# Substitutions in a minibinder against a Moraxellaceae Hpt domain

The starting design was a 68-residue minibinder that rested its first and third helices against a largely helical surface of its target, an Hpt domain-containing protein from Moraxellaceae. All structures and binding outcomes described here were predicted computationally, and none was measured.

Target sequence: MTFLDNHKTSVLDETTLTSLGGTSGLASPLVKRVITLYRQEAEKLVHGIENAFEVDDQEVLSRSAHTLKSSSASIGANALSHVAKHIEHLARQARIAEAKALSSVLSSEFTRLMDELNSLEQKLTLTRA

Starting binder sequence: SNMSEEDKIILIILKAIARFREEGLTTKEELRRIFKELLKENGIDPDENKEFIEKLFEYFAKAIFENQ

Predicted starting complex, target first:
């Protein structure tokens, strides 16, 4: 079931990152640093969730999904945040097999988000010329 | 590999914002309180990085409370 299609949740709401930059918008050095740190943290969290599926570690799964949900929301990565929210919900109910069924959606939305962040950074570089 | 203390502080403000939104809080002082609590929970002395912490907080607070 592709529950994201029913919600039409954005991969990345760029206004969130623009707002984080204040008057400098996406050109802010702070925004670039936040994106870099988020990529590294999100990658670790996604791998941790996938490992927790394999070893049936409910506590790690719940904690990692909660952190991914929160971190993704803070940068406007609403689709990935939404998937993480559902994984967290199921993990807290000990429904690990159902949470594991979201693994392909999690991986797909992570890849789409990374591609969107790359595209965003490339647009910034090109428009300065 | 190990993150710098400034990098840890950036991740902590992101977590503070998420918790602030999840709890339905609405004031700058409530966001500041959560940020300070999370810094302490992660062993970061707010006075050692005072200028960076305040600059970072004001950047995010502006985005949340002054954005049009």
């Amino acid at each position: 079931m592709t529950f994201l299609d029913n919600h039409k949740t954005s991969v990345l709401d760029e206004t969130t990152l623009t707002s984080l930059g204040g008057t400098s918008g996406l050109a802010s050095p702070l925004v670039k640093r936040v994106i870099t740190l988020y990529r590294q943290e999100a990658e670790k969290l996604v791998h941790g969730i996938e490992n927790a599926f394999e070893v049936d570690d409910q506590e790690v799964l719940s904690r990692s999904a909660h952190t991914l949900k929160s971190s993704s929301a803070s940068i406007g990565a609403n689709a990935l945040s939404h998937v993480a929210k559902h994984i967290e919900h199921l993990a807290r109910q000990a429904r690990i097999a159902e949470a594991k069924a979201l693994s392909s959606v999690l991986s797909s939305e992570f890849t789409r988000l990374m591609d969107e962040l790359n595209s965003l950074e490339q647009k910034l570089t090109l428009t300065r010329a | 590999s190990n993150m710098s203390e400034e990098d840890k502080i950036i991740l902590i403000i992101l977590k503070a914002i998420a918790r602030f939104r999840e709890e339905g809080l609405t004031t700058k002082e409530e966001l500041r309180r959560i940020f300070k609590e999370l810094l302490k929970e992660n062993g970061i002395d707010p006075d050692e990085n005072k200028e960076f912490i305040e600059k970072l907080f004001e950047y995010f607070a502006k985005a949340i409370f002054e954005n049009q």

On binder helix 1, Glu6 and Asp7 formed salt bridges with target Arg33, and Glu22 formed another with target Lys69. Between them, binder Ile10, Leu11, Leu14 and Ala18 lay along target Arg33, Val34, Leu37, Glu41 and Ser70. On binder helix 3, Leu56, Tyr59, Phe60 and Ala63 covered target Leu20 and Leu30. Every substitution below was made in the binder.

## 1. Leu11→Tyr

Leu11→Tyr was predicted to weaken binding relative to the starting design. The leucine, on helix 1, had rested against target Glu41. The variant could not be placed on the target with confidence, so the tyrosine's contacts were unknown. Its larger, rigid ring may have been hard to accommodate. The starting design remained the running best.

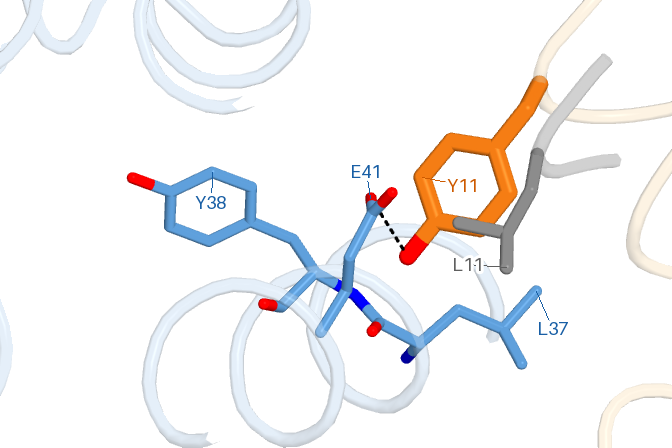
Leu11→Tyr, with the old side chain in gray, the new one in orange, and target Leu37, Tyr38 and Glu41 in blue. Each close-up shows one of several predicted models, with close polar atoms joined by dashes; only those that persist from model to model count as bonds in the text.

## 2. Leu11→Ala, Glu22→Trp and Ala63→Arg

The combination of Leu11→Ala, Glu22→Trp and Ala63→Arg ranked lower and was discarded. The original residues had contacted target Glu41, Lys69 and Leu20, respectively. The variant shortened a packing side chain, removed the acid of a salt bridge and placed a long, charged residue at a hydrophobic contact. Any of these could have hurt, and no reliable pose emerged to distinguish them.

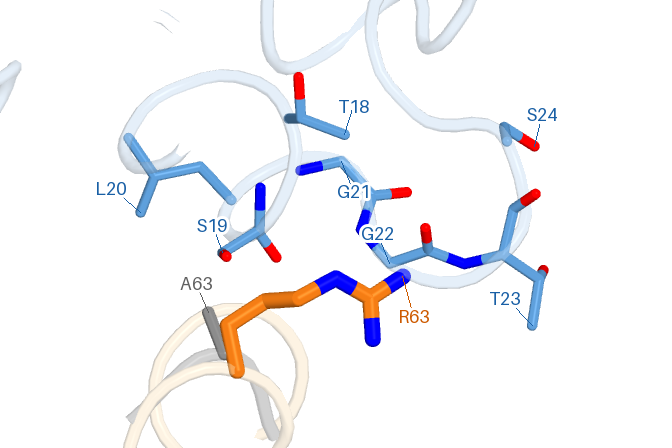
Ala63→Arg near target Ser19, Leu20 and Gly21, with the variant laid onto the earlier design's pose.

## 3. Tyr59→Arg

Tyr59→Arg was favored by the calculation. The tyrosine, on helix 3, had leaned on target Leu30. Arginine kept that contact and added hydrogen bonds to the backbone of target Leu20 and Gly21. It probably suited this spot because its hydrocarbon stem can lie against a leucine while its guanidinium group reaches exposed carbonyl oxygens. Arg59 was carried forward.

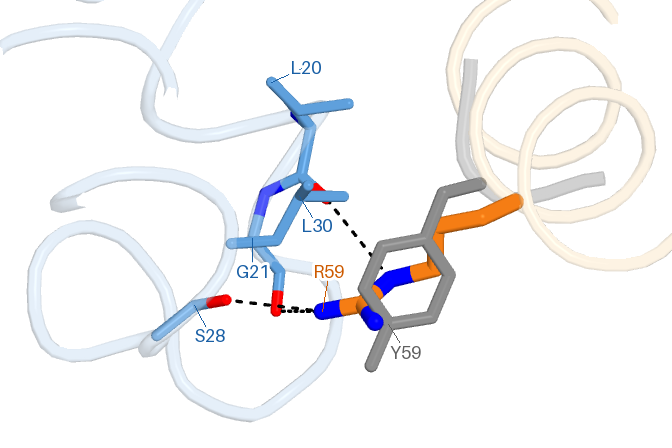
Tyr59→Arg beside target Leu20, Gly21, Ser28 and Leu30.

## 4. Glu5→Asp, Arg19→Lys and Arg21→Asp

Together, Glu5→Asp, Arg19→Lys and Arg21→Asp, all on helix 1, were disfavored. Binder positions 5 and 19 made no stable target contact before or after. Binder Arg21 had only grazed target Thr16, Ala73 and Ser74, whereas the aspartate formed a salt bridge with target Lys69.

The binder also shifted, bringing its Ala18 and Glu22 to target His66 and its Arg59 against target Leu20, but separating its Leu14 from target Val34. These changes did not clearly explain the decline. The running best was unchanged.

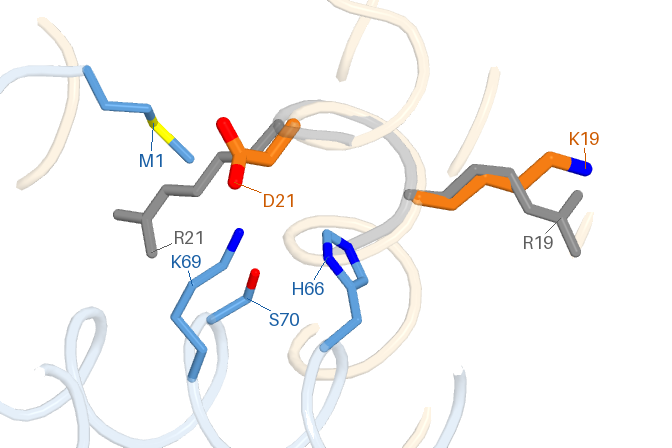
Arg21→Asp and Arg19→Lys with target His66, Lys69 and Ser70, the old binder laid onto the new pose.

## 5. Arg21→Asp, Glu22→Phe and Ala63→Ile

A variant with Arg21→Asp, Glu22→Phe and Ala63→Ile was predicted to strengthen binding. Binder Asp21 replaced the arginine's glancing contacts with a hydrogen bond to target Ser70. Binder position 22 gave up its salt bridge with target Lys69, and the phenylalanine settled against target Arg63, His66 and Arg92, with a backbone hydrogen bond to that histidine. On helix 3, the alanine had touched target Ser19 and Leu20, while the larger isoleucine met target Thr16 and Leu20.

The pose shifted here too. Binder Ile10 gained target Leu30 and Val34, and the backbone of binder Ala18 hydrogen-bonded to target His66. Binder Leu14 and Arg59 lost target Val34 and Leu30, respectively. Added nonpolar packing plausibly helped, although no substitution was tested alone. All three entered the running best.

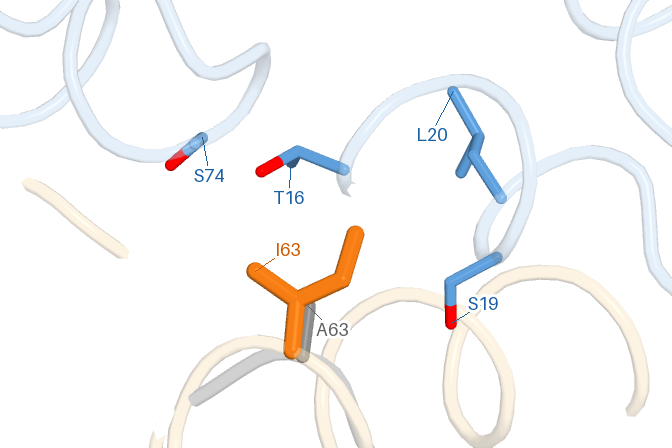
Ala63→Ile among target Thr16, Ser19, Leu20 and Ser74, with the old binder laid onto the new pose.

## 6. Leu14→Phe

With Leu14→Phe, the design ranked far higher. In the running best, this leucine in the middle of helix 1 had merely brushed target Ser71 and Ser74. Phenylalanine reached target Tyr38, Ser71 and Ile75, suggesting that its ring filled a partly hydrophobic hollow that leucine had left open. Elsewhere, binder Ile63 gained contact with target Ser74, and binder Asp21 lost its hydrogen bond to target Ser70. Phe14 was retained.

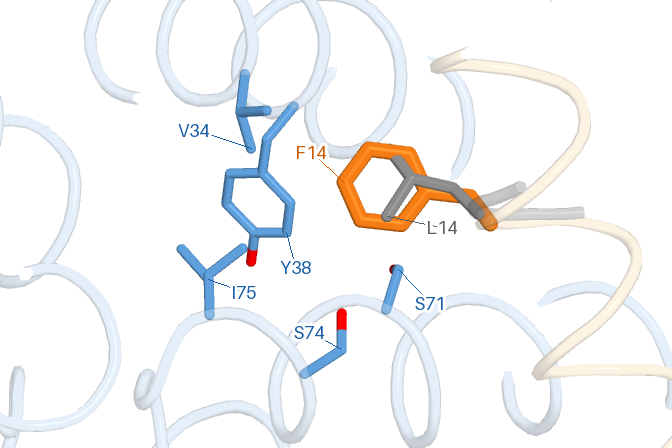
Leu14→Phe with target Val34, Tyr38, Ser71, Ser74 and Ile75.

## 7. Pro46→Leu, Phe57→Leu and Asn67→Gln

Pro46→Leu, Phe57→Leu and Asn67→Gln left the ranking about the same. Binder positions 46, in a loop, and 57, on helix 3, had no lasting target contact in either form. Binder Asn67 had skimmed target Ser19, and the longer glutamine hydrogen-bonded to target Thr16. Binder Ser4 also gained a hydrogen bond to target Arg33. Such peripheral bonds may add little because they compete with water. The variant was not adopted.

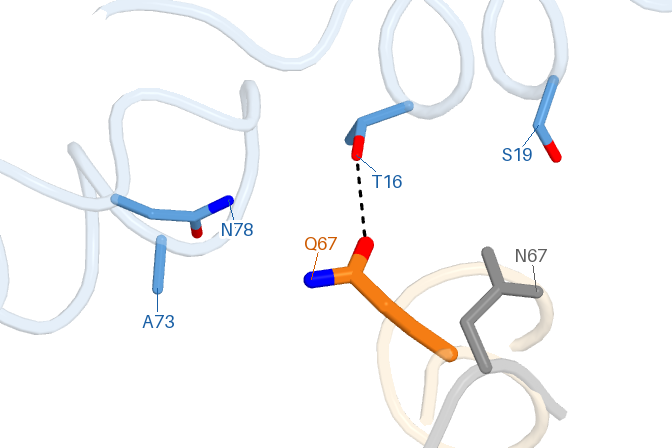
Asn67→Gln near target Thr16, Ser19, Ala73 and Asn78.

## 8. Ile10→Leu

Ile10→Leu was predicted to be severely damaging. The isoleucine, on helix 1, had fitted against target Val34 and Leu37. Leucine kept the latter but exchanged the valine for target Leu30. Binder Phe60 also lost target Val34, although binder Asp21 regained its hydrogen bond to target Ser70.

The two side chains are the same size and differ in where they branch, so the packing of both helices around target Val34 appeared to depend on shape. The running best kept Ile10.

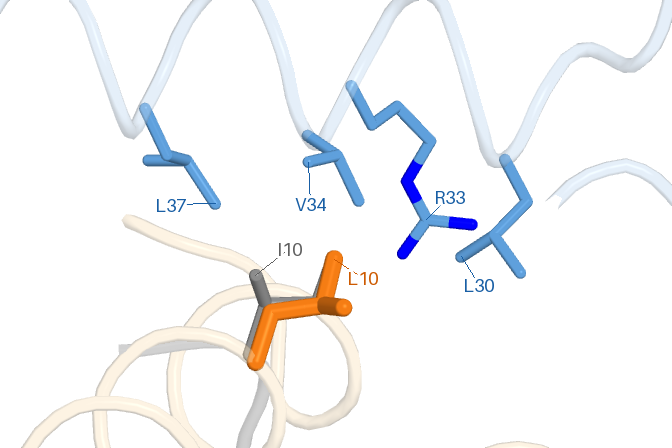
Ile10→Leu beside target Leu30, Arg33, Val34 and Leu37.

## 9. Pro46→Leu

On its own, Pro46→Leu was predicted to be tolerated, with no clear gain. Neither residue engaged the target from this binder loop, consistent with the neutral result of variant 7. Proline stayed in the running best.

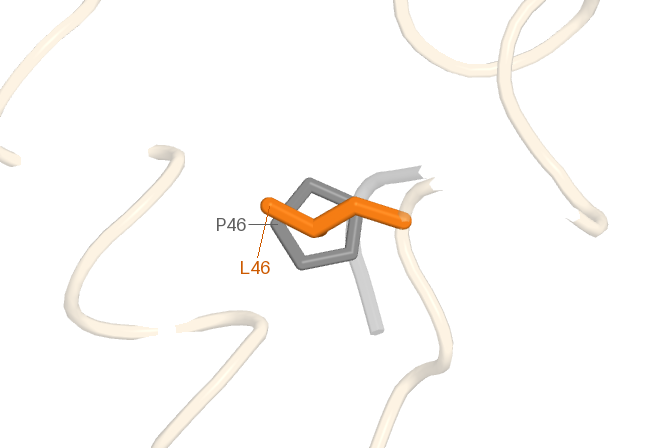
Pro46→Leu, with no target residue close enough to be drawn.

## 10. Ser4→Asp, Asp7→Ala and Leu56→Tyr

Ser4→Asp, Asp7→Ala and Leu56→Tyr were strongly disfavored as a set. The salt bridge with target Arg33 passed from binder position 7 to loop position 4, where serine had made only slight contact. Binder Ala7 lay against target Arg33 and Val34 instead of Leu37, and binder position 56 moved from target Leu30 to Leu20.

In the shifted pose, binder Met3 gained target Pro29 and Leu30, and binder Lys8 gained target Leu37. However, binder Ile10 lost target Leu37, and binder Phe14 lost target Tyr38 and Ser71. The gains at the edge probably could not offset the disrupted central packing, and the variant was dropped.

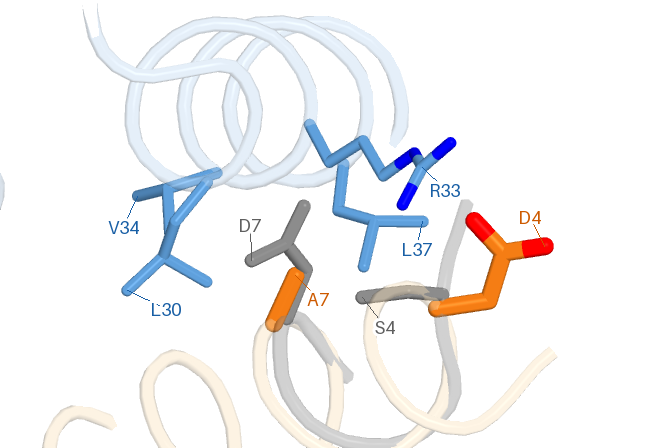
Asp7→Ala and Ser4→Asp with target Leu30, Arg33, Val34 and Leu37, the old binder laid onto the new pose.

## 11. Leu25→Gly, Phe65→Leu and Asn67→Gln

Combining Leu25→Gly, Phe65→Leu and Asn67→Gln was predicted to be advantageous. Binder positions 25, in a loop, and 65, on helix 3, made no steady contact with the target before or after. Where the asparagine had grazed target Ser19, binder Gln67 lay against target Ala73 and hydrogen-bonded to its backbone. Binder Ile64 also gained target Ser74.

The end of helix 3 thus seemed better seated. Glutamine had found a different partner and brought no evident benefit in variant 7, however, so the accompanying substitutions may have mattered indirectly. All three were carried forward.

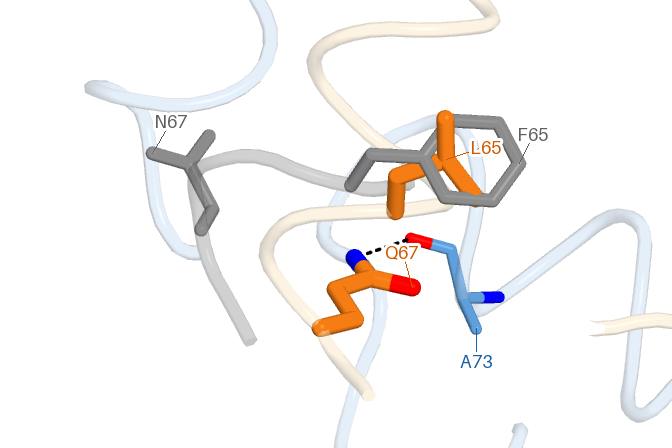
Asn67→Gln and Phe65→Leu with target Ala73, the old binder laid onto the new pose.

## 12. Phe22→Leu

Phe22→Leu made little difference to predicted binding. Both side chains rested on target His66, which suggested that nonpolar packing sufficed at this helix 1 position without an aromatic ring. The running best retained phenylalanine.

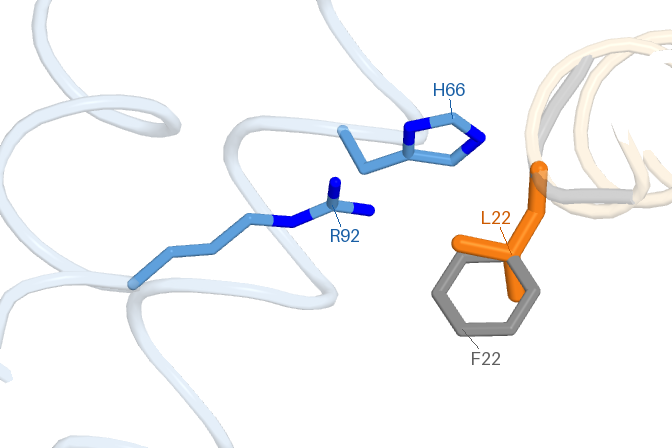
Phe22→Leu beside target His66 and Arg92.

## 13. Asp7→Asn, Asp21→Phe and Phe52→Met

The variant carrying Asp7→Asn, Asp21→Phe and Phe52→Met ranked far lower. Binder Asn7 still touched target Leu37 but, being uncharged, lost the salt bridge with target Arg33. In the running best, binder Asp21 now lay against target His66 and paired with target Lys69, whereas phenylalanine scarcely reached target His66 and Ser70. On helix 3, methionine failed to keep the contact between binder Phe52 and target Leu30.

Binder Ile10 picked up that leucine, but binder Phe14, Ile63 and Gln67 lost their packing with target Ile75, Ser74 and Ala73, respectively. Removing two salt bridges probably contributed, though the individual effects could not be separated. None of the substitutions was kept.

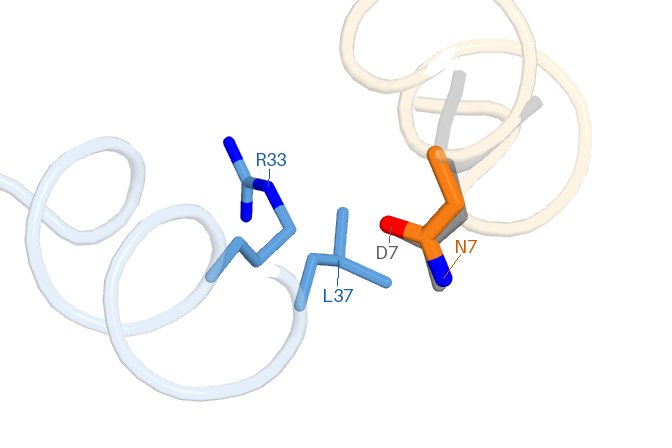
Asp7→Asn beside target Arg33 and Leu37.

## 14. Glu6→Trp

The calculation was essentially indifferent to Glu6→Trp. The glutamate, early in helix 1, had packed against target Arg33 and formed a salt bridge with it, while tryptophan found no stable partner. Neighboring binder Asp7 may have been enough to satisfy the arginine. The running best was unchanged.

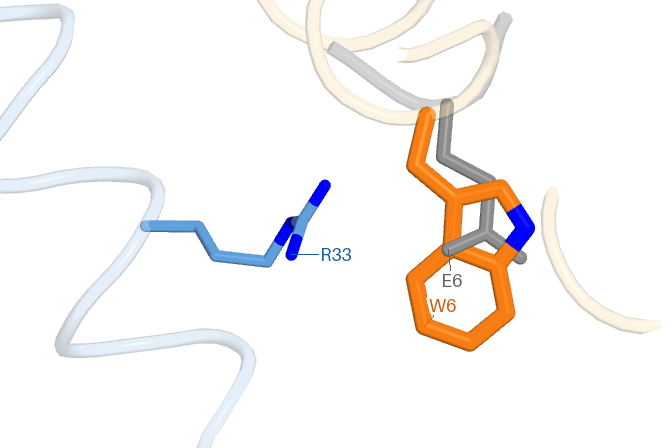
Glu6→Trp with target Arg33.

## 15. Lys62→Glu

Lys62→Glu ranked about level with the running best and was not adopted. The lysine, on helix 3, had only brushed target Ser19, and glutamate made no persistent contact. The position was probably too peripheral for the charge reversal to matter.

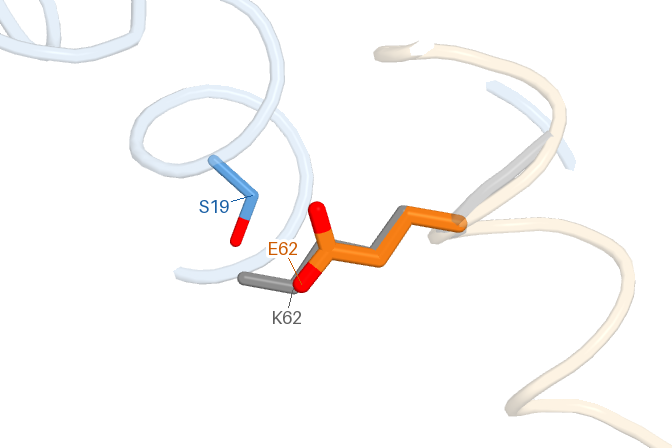
Lys62→Glu with target Ser19.

## 16. Lys8→Arg, Phe22→Tyr and Glu23→Leu

Lys8→Arg, Phe22→Tyr and Glu23→Leu, all on helix 1, were predicted to be tolerated without clear benefit. Binder positions 8 and 23 had no stable target partner in either design, and tyrosine lay against target His66 as phenylalanine had. The running best stood.

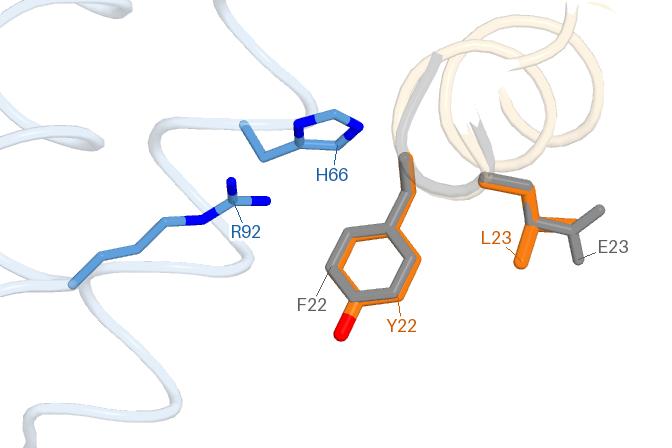
Phe22→Tyr and Glu23→Leu with target His66 and Arg92.

## The final design and what the target favors

Variant 11 was the best overall and ranked far higher than the starting design. It carried Leu14→Phe, Arg21→Asp, Glu22→Phe, Leu25→Gly, Tyr59→Arg, Ala63→Ile, Phe65→Leu and Asn67→Gln.

Final binder sequence: SNMSEEDKIILIIFKAIARFDFEGGTTKEELRRIFKELLKENGIDPDENKEFIEKLFERFAKIILEQQ

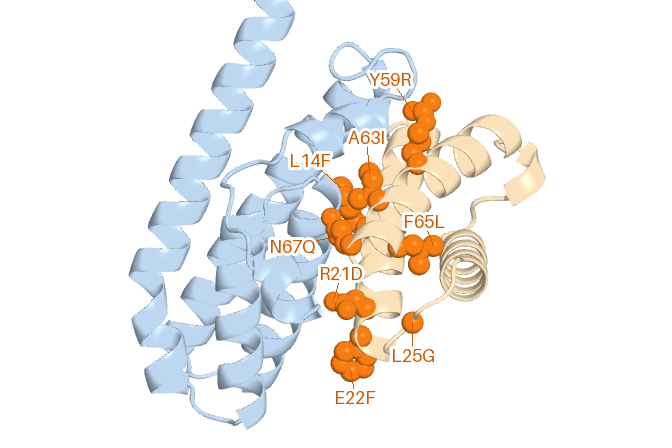
The final complex, with the target in pale blue, the binder in pale orange and side chains that differ from the start as orange spheres.

The predictions favored a closely fitted hydrophobic center on binder helix 1: a β-branched isoleucine at position 10 against target Val34 and Leu37, leucine at 11 against target Leu37 and Glu41, and an aromatic ring at 14 against target Tyr38, Ser71 and Ile75. In the best design, binder Asp7 and Asp21 flanked this center, pairing with target Arg33 and Lys69. Binder position 22 accepted phenylalanine, leucine or tyrosine against target His66.

On binder helix 3, the calculation favored arginine at 59, which could hydrogen-bond to the backbone of target Leu20. Nonpolar binder residues at 52, 56, 60, 63 and 64 covered target Leu30, Val34, Leu20 and Ser74, and binder Gln67 reached the backbone of target Ala73, although none of these was tested alone.

The predictions argued against leucine at binder position 10, tyrosine at 11, and combinations that removed the charge at 7 and loosened the packing of Phe14. The changes tried at binder positions 6, 46 and 62 mattered little. New salt bridges and hydrogen bonds did not reliably improve predicted binding, and they did not rescue variants that disturbed the hydrophobic center.